Side-chain replacements in a nanobody against bacteriohemerythrin

The target was bacteriohemerythrin from Zoogloea sp.

Target sequence: MSFETLMFSRIKDLTIGERALDAPRCQLILMATRTARAIMSSTDKARVRPLVHDFAALSARHFSREEDTLNAQGHGELTEHARLHRRYLDTLTAGVARFEAGQLSREELCVLVEDKLVHHILVVDAPLHASRSGTAPP

Starting nanobody (numbered sequentially along the chain): QVQLAESGGGLVQPGGSLRLSCSASGGTLSGFFVGWYRQAPGKQRELVASIFPYGGDITNYADSVKGRFTISRDNVEKRVYLEMNNLKPEDTAVYYCNAQRWGLEYWGQGTQVTVSS

Folding the sequences together gives this model.
């Protein structure tokens, strides 16, 4: 069984509050993990920027969909949530620039890509789902 | 570089209990996907329990050990445990700790668990 298959099966067991993590968020965590692994295995520094760029684009599409859902629900935390999404994306852009300048290691960049995303999903999103009265995930 | 060490194996009677411990030197297990594998003589190594690096108690178990084994992470002590209860002769194996992050993979040396009368 491949590492990715094993990781995906376990990601499906994650919860936000008492609800299972939905498939789009599971997929986003998996893609963050894949991106971090590709950064660590790359021998050419020039390959890192397109890897992070592609993940940032995927993340931005997910964030936009989540913000649309919060907006349709009239959720009071939409503005703050959108601000955190923009900050994360800006962090990725700045991280790649610092990496290319020799000011950030591959490992430190992987923390920005994977660990910060997972923290957002599991810690920031959990209170948001609880305050939305426990409706089914979108 | 992370180096793993297992402890807590030994000889125990059927129905008994053991707690295995996996520790890291030269680093931490924080942020790692950690699994306990076992290999009985003449058999392939199999995953018996795993703990996801985020979300606290996100765990998975092989069907053969569900309800009897519990994996846990202690970030203060920097250890991952496998608590094994109601042990059976078929649980006899060498147990290995495996830790993975960002495509890096580390194995411990293994600890023998023998369940026999």
């Amino acid at each position: 069984m491949s590492f990715e298959t094993l990781m995906f099966s376990r990601i499906k067991d994650l919860t936000i509050g008492e609800r299972a993590l939905d498939a789009p968020r599971c997929q986003l965590i998996l893609m963050a993990t894949r991106t971090a692994r590709a950064i660590m295995s790359s021998t050419d520094k020039a390959r890192v920027r397109p890897l992070v760029h592609d993940f940032a684009a995927l993340s931005a599409r997910h964030f936009s969909r989540e913000e649309d859902t919060l907006n349709a629900q009239g959720h009071g935390e939409l503005t703050e949530h959108a601000r955190l999404h923009r900050r994360y994306l800006d962090t990725l852009t700045a991280g790649v620039a610092r990496f290319e300048a020799g000011q950030l290691s591959r490992e430190e960049l992987c923390v920005l890509v994977e660990d910060k995303l997972v923290h957002h999903i599991l810690v920031v999103d959990a209170p948001l789902h609880a305050s939305r009265s426990g409706t089914a995930p979108p | 570089q992370v180096q793993l060490a297992e402890s807590g194996g030994g000889l125990v009677q059927p129905g008994g209990s053991l707690r295995l411990s996996c520790s890291a030197s030269g680093g931490t297990l924080s942020g790692f996907f950690v699994g306990w594998y076992r290999q009985a003589p003449g058999k392939q190594r199999e995953l018996v329990a795993s703990i996801f690096p985020y979300g606290g108690d996100i765990t998975n178990y092989a069907d053969s050990v569900k309800g009897r084994f519990t994996i846990s992470r202690d970030n203060v002590e920097k250890r991952v445990y496998l608590e094994m209860n109601n042990l059976k002769p078929e649980d006899t194996a060498v147990y290995y700790c495996n830790a993975q992050r960002w495509g890096l993979e580390y194995w411990g040396q293994g600890t023998q668990v023998t369940v026999s009368s």

All structures and effects were computed, by comparing predicted interfaces, and none was measured.

The first candidate carried R101K in CDR3, where the binder's arginine formed a salt bridge with target D115. It ranked better and became the parent sequence. Lysine kept the salt bridge. In CDR2, P53 gained contact with target M7 and I58 with target R10, while framework N60 lost R10. With the charge pair preserved, the gain may have come from this resettling.

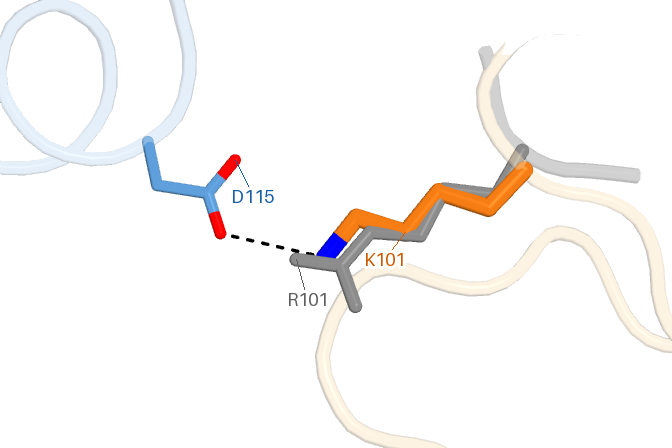
R101K beside target D115, with the old side chain in gray, the new one in orange and target residues in blue. Dashes in these pictures mark polar contacts in a single prediction; a bond that most other predictions lack is treated as absent in the text.

Next came S50A with I58W, both in CDR2. S50 had no stable contact, while I58 lay against target R10, D13 and L14. Predicted binding was much weaker, and the nanobody could not be placed reliably. Tryptophan may have been too bulky at 58, but the two replacements were not separated.

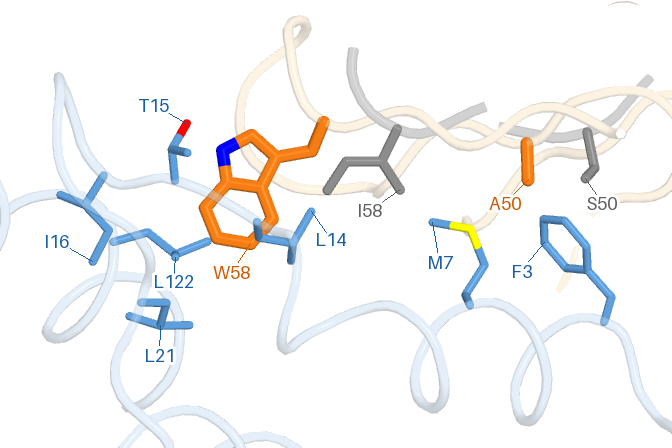
I58W and S50A, with nearby target residues including L14, T15 and I16.

F52W enlarged a CDR2 ring that rested on target M7, R10, I11 and L14, a largely hydrophobic patch. This candidate ranked far worse, with no dependable binding mode. Presumably the parent sequence could not accommodate the larger ring as it stood.

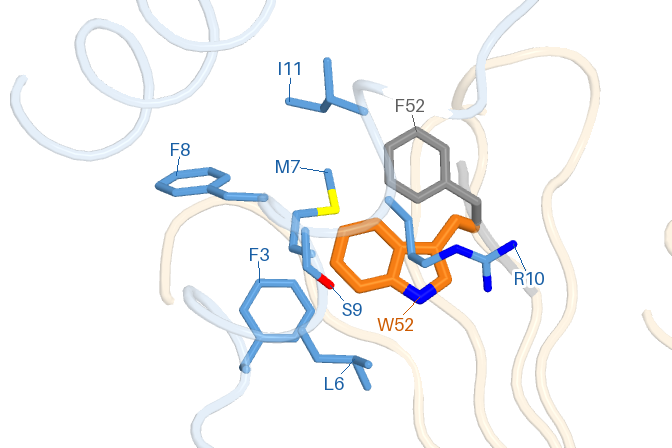
F52W laid onto the parent's pose, near target M7, R10 and I11.

P53Q was paired with G103Q. P53 touched target M7, and G103 in CDR3 only grazed target R37. The pair was predicted to bind much more weakly, and its position was uncertain. Proline restricts a backbone and glycine allows unusual turns, so either replacement could have changed a loop's shape.

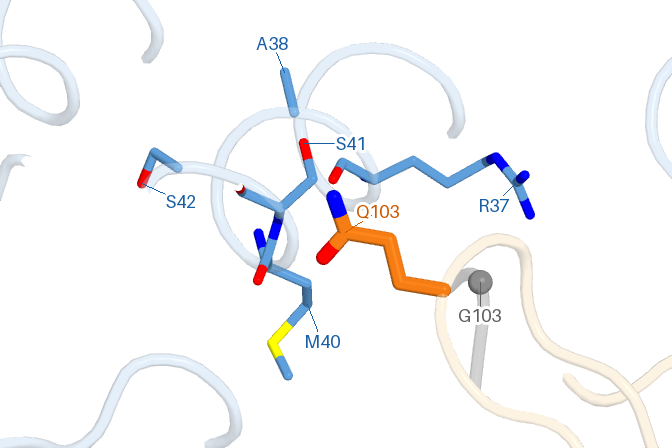
G103Q laid onto the parent's pose, near target R37, M40 and S41.

Another candidate combined F52D with Y54L. F52 covered the patch around target I11, while Y54 contacted target V118 and hydrogen-bonded to E114. The ranking fell sharply, and no reliable complex emerged. Aspartate would put a charge against nonpolar side chains, and leucine cannot make tyrosine's hydrogen bond, so both were plausible causes.

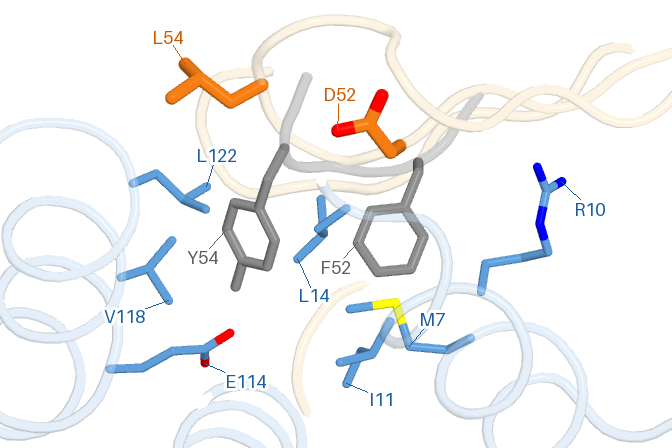
Y54L and F52D laid onto the parent's pose, with target residues including I11, E114 and V118.

E105D shortened a CDR3 side chain that had no consistent contact with the target. Predicted binding became far weaker, and the placement was unreliable. The parent's contacts did not explain such a large effect from so conservative a replacement.

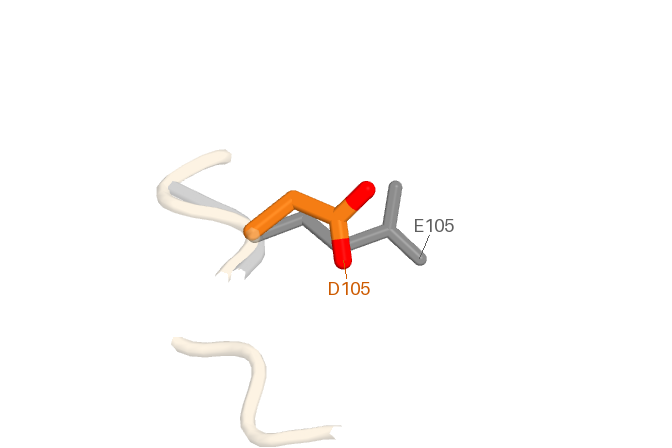
E105D laid onto the parent's pose, with no target residue close enough to draw.

Y54F and Q100E were tried together. Y54 had its contacts with target E114 and V118, and Q100 in CDR3 lay against target F3. This candidate ranked much worse and had no convincing pose. Losing the tyrosine hydroxyl could have mattered, as could adding a charge beside a hydrophobic ring.

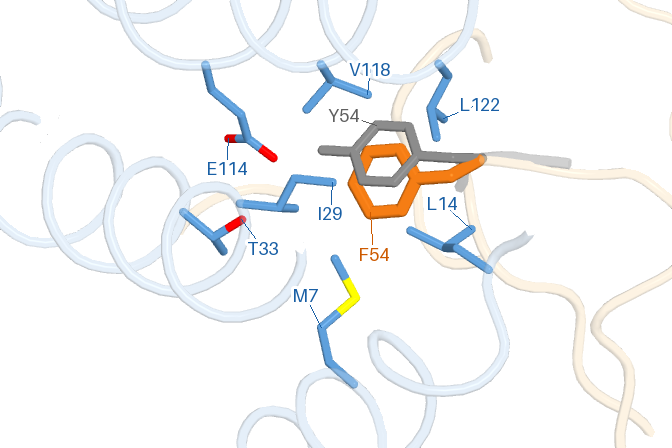
Y54F laid onto the parent's pose, near target E114, V118 and L122.

F52L then came with W102Y. F52 sat on the I11 patch, while W102 in CDR3 spanned target A36, M40, E107, C110 and V111, all in helices, and hydrogen-bonded to E114. The result was far weaker predicted binding, with an uncertain pose. Both replacements shrank a side chain with broad contacts, probably leaving less surface covered.

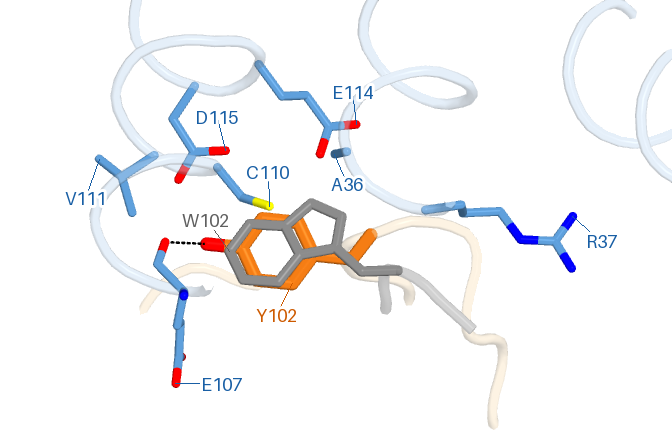
W102Y among target residues including A36, C110, V111 and E114.

S50Y with F52E changed the serine that had no lasting contact and the ring lying on target M7, R10, I11 and L14. The candidate ranked far below the parent sequence and could not be positioned with confidence. Glutamate might in principle pair with R10, but it would suit the hydrophobic neighbors poorly. Tyrosine at 50 may also have crowded the site.

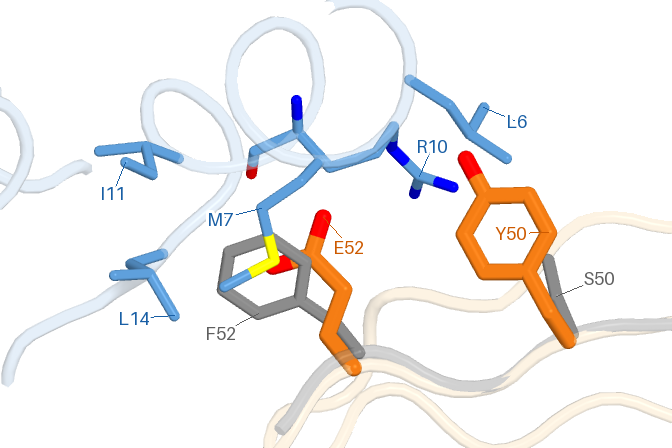
F52E and S50Y laid onto the parent's pose, near target M7, R10, I11 and L14.

W102M and G103Y replaced the tryptophan lying between target M40 and V111, and the glycine that brushed target R37. This combination was predicted to bind far more weakly, with no trustworthy placement. Methionine is hydrophobic but lacks tryptophan's flat face and ring NH, and tyrosine could have strained the loop. Their effects could not be told apart.

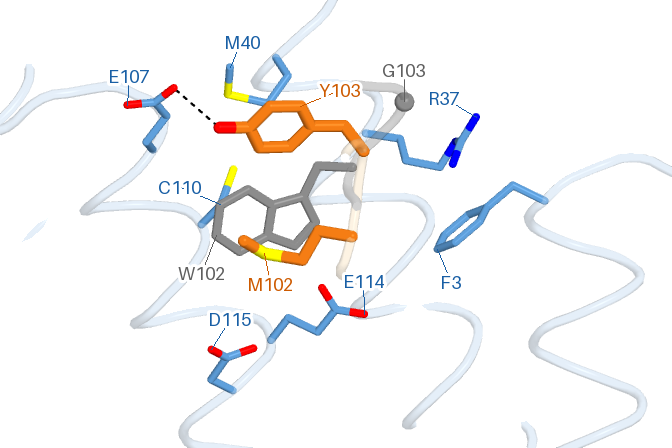
W102M and G103Y, with target residues including R37, M40 and E114.

P53M was combined with W102H, changing the proline against target M7 and the tryptophan bonded to target E114. Predicted binding dropped steeply, and the pose was unresolved. Histidine can donate a hydrogen bond but offers much less nonpolar surface. The loss of proline's rigidity was another possible cause.

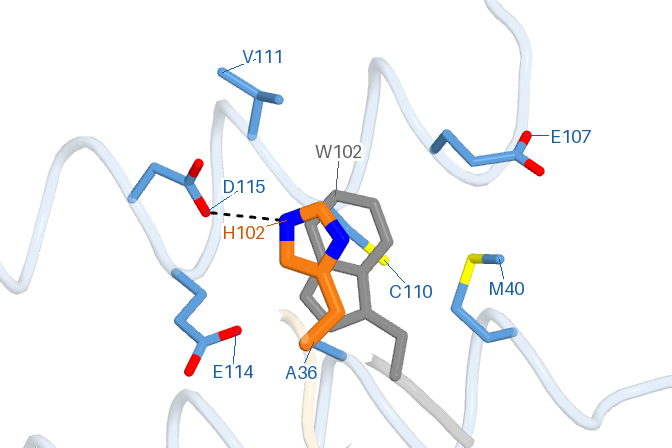
W102H near target A36, M40, V111 and E114.

F52L and Y54F altered both CDR2 aromatics, one on the target's I11 patch and the other at target V118 and E114. The candidate ranked far worse, without a reliable complex. Both positions stayed hydrophobic, which suggested that shape or hydrogen bonding also mattered to at least one of them.

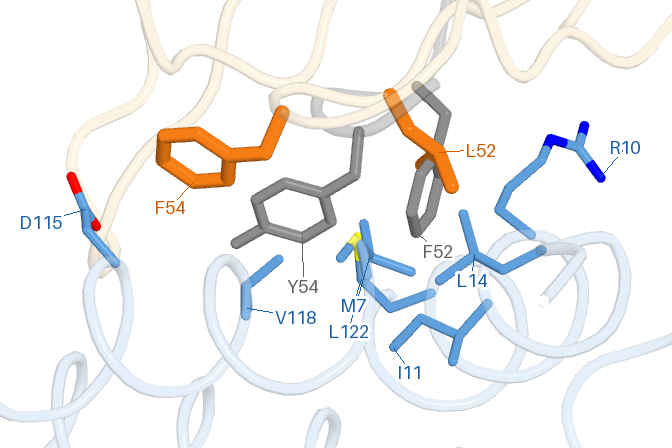
Y54F and F52L, with target residues including I11, L14 and V118.

F52L was then tested alone, removing the ring from target M7, R10, I11 and L14. It was predicted to bind much more weakly, and its placement was uncertain. A branched aliphatic side chain apparently could not substitute for a flat ring here. Since F52L was so damaging by itself, the earlier pairs containing it said little about W102Y or Y54F.

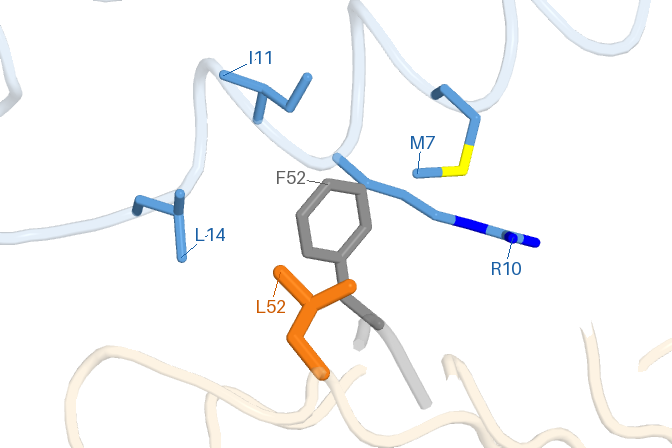
F52L beside target M7, R10, I11 and L14.

F52W returned together with N98L. F52 still lay on the I11 patch, and N98 in CDR3 had no stable target contact. This candidate ranked far better and became the parent sequence. The pose shifted, with W52 lying against target R10, I11 and L14 and hydrogen-bonding to the R10 backbone, while L98 only skimmed R10. Binder F33 traded target F3 and L6 for R10, binder Y37 gained a hydrogen bond to R10, N60 reached target D13, and P53 lost target M7.

F52W alone had ranked far worse against the same parent, so N98L made the difference between those candidates. Leucine may have changed the binder's local packing and allowed a pose that suited tryptophan. N98L was never tested alone, so how much of the gain needed W52 remained unknown.

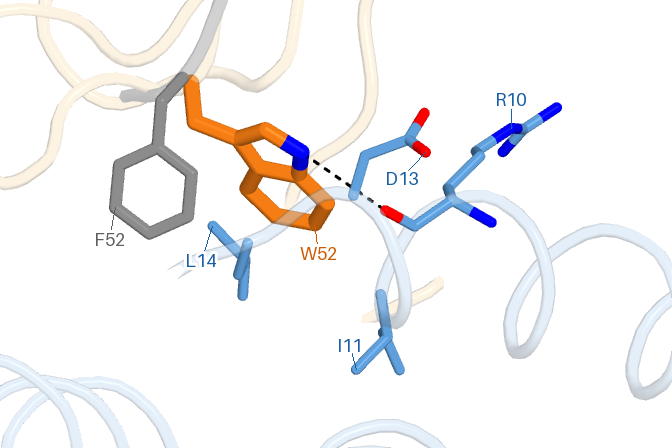
F52W with the old binder laid onto the new pose, beside target R10, I11, D13 and L14.

S30R replaced a CDR1 serine that made no steady contact with the target. Predicted binding was much weaker. The arginine found no stable partner either, and the model lost both the W52 hydrogen bond to the target R10 backbone and the N60 contact with target D13. The effect appeared indirect, and the contacts did not reveal its cause.

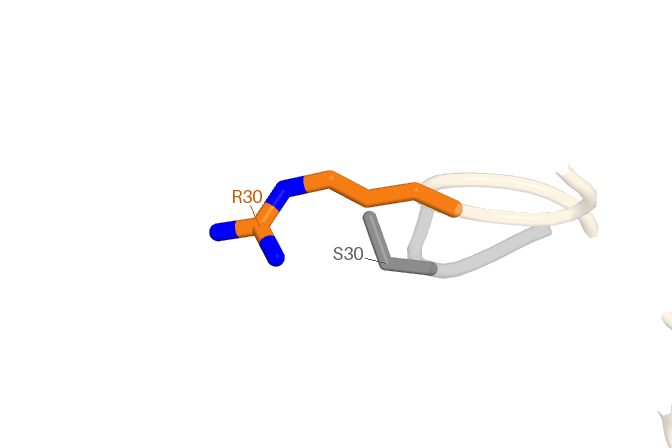
S30R, with no target residue close enough to draw.

S30R was also tried with K101R. S30 had no stable contact, and K101 now only lightly touched target D115. The candidate was predicted to bind more tightly than the parent sequence, and both replacements were kept. R30 still had no steady partner, but R101 formed a salt bridge with D115. The comparison with S30R alone credited the recovery to K101R. Arginine's longer reach may have suited the shifted pose, whereas lysine had sufficed in the original one.

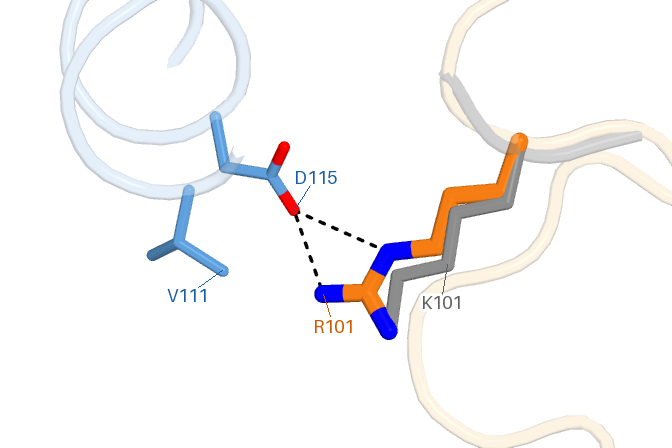
K101R beside target V111 and D115.

That candidate was the best overall. It differed from the start by S30R, F52W and N98L, with position 101 back to arginine, and it ranked far better than the start, with a confidently predicted interface.

Final nanobody: QVQLAESGGGLVQPGGSLRLSCSASGGTLRGFFVGWYRQAPGKQRELVASIWPYGGDITNYADSVKGRFTISRDNVEKRVYLEMNNLKPEDTAVYYCLAQRWGLEYWGQGTQVTVSS

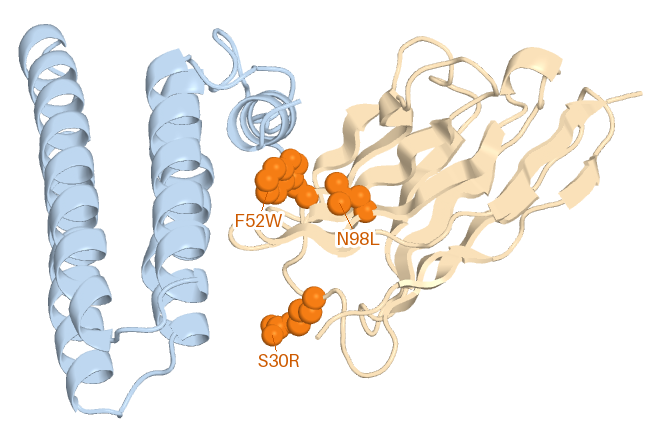
The final complex, with the target in pale blue, the binder in pale orange and side chains that differ from the start as orange spheres.

For this target, the predictions favored large aromatic side chains on two patches. Binder W52, accompanied by L98, covered target M7, R10, I11 and L14 and bonded to the R10 backbone. Binder W102 covered target A36, M40, E107, C110, V111 and E114, with hydrogen bonds to D115 and, backbone to backbone, to R37. Around them, Y54 lay on target V118 and L122, I58 on L14, F33 on R10, Q100 on M7 and L104 on M40, while N60 bonded to the D13 backbone. The predictions also favored complementary charges, with binder R101 paired to target D115 and binder E105 to target R10.

The clearest things to avoid in the binder, according to the predictions, were leucine at 52, tryptophan at 52 with N98 still present, aspartate at 105, and R30 alongside K101. Acidic residues at 52 and replacements at 50, 53, 54, 58, 100, 102 and 103 also ranked poorly, but only in pairs, so the case against each was less certain.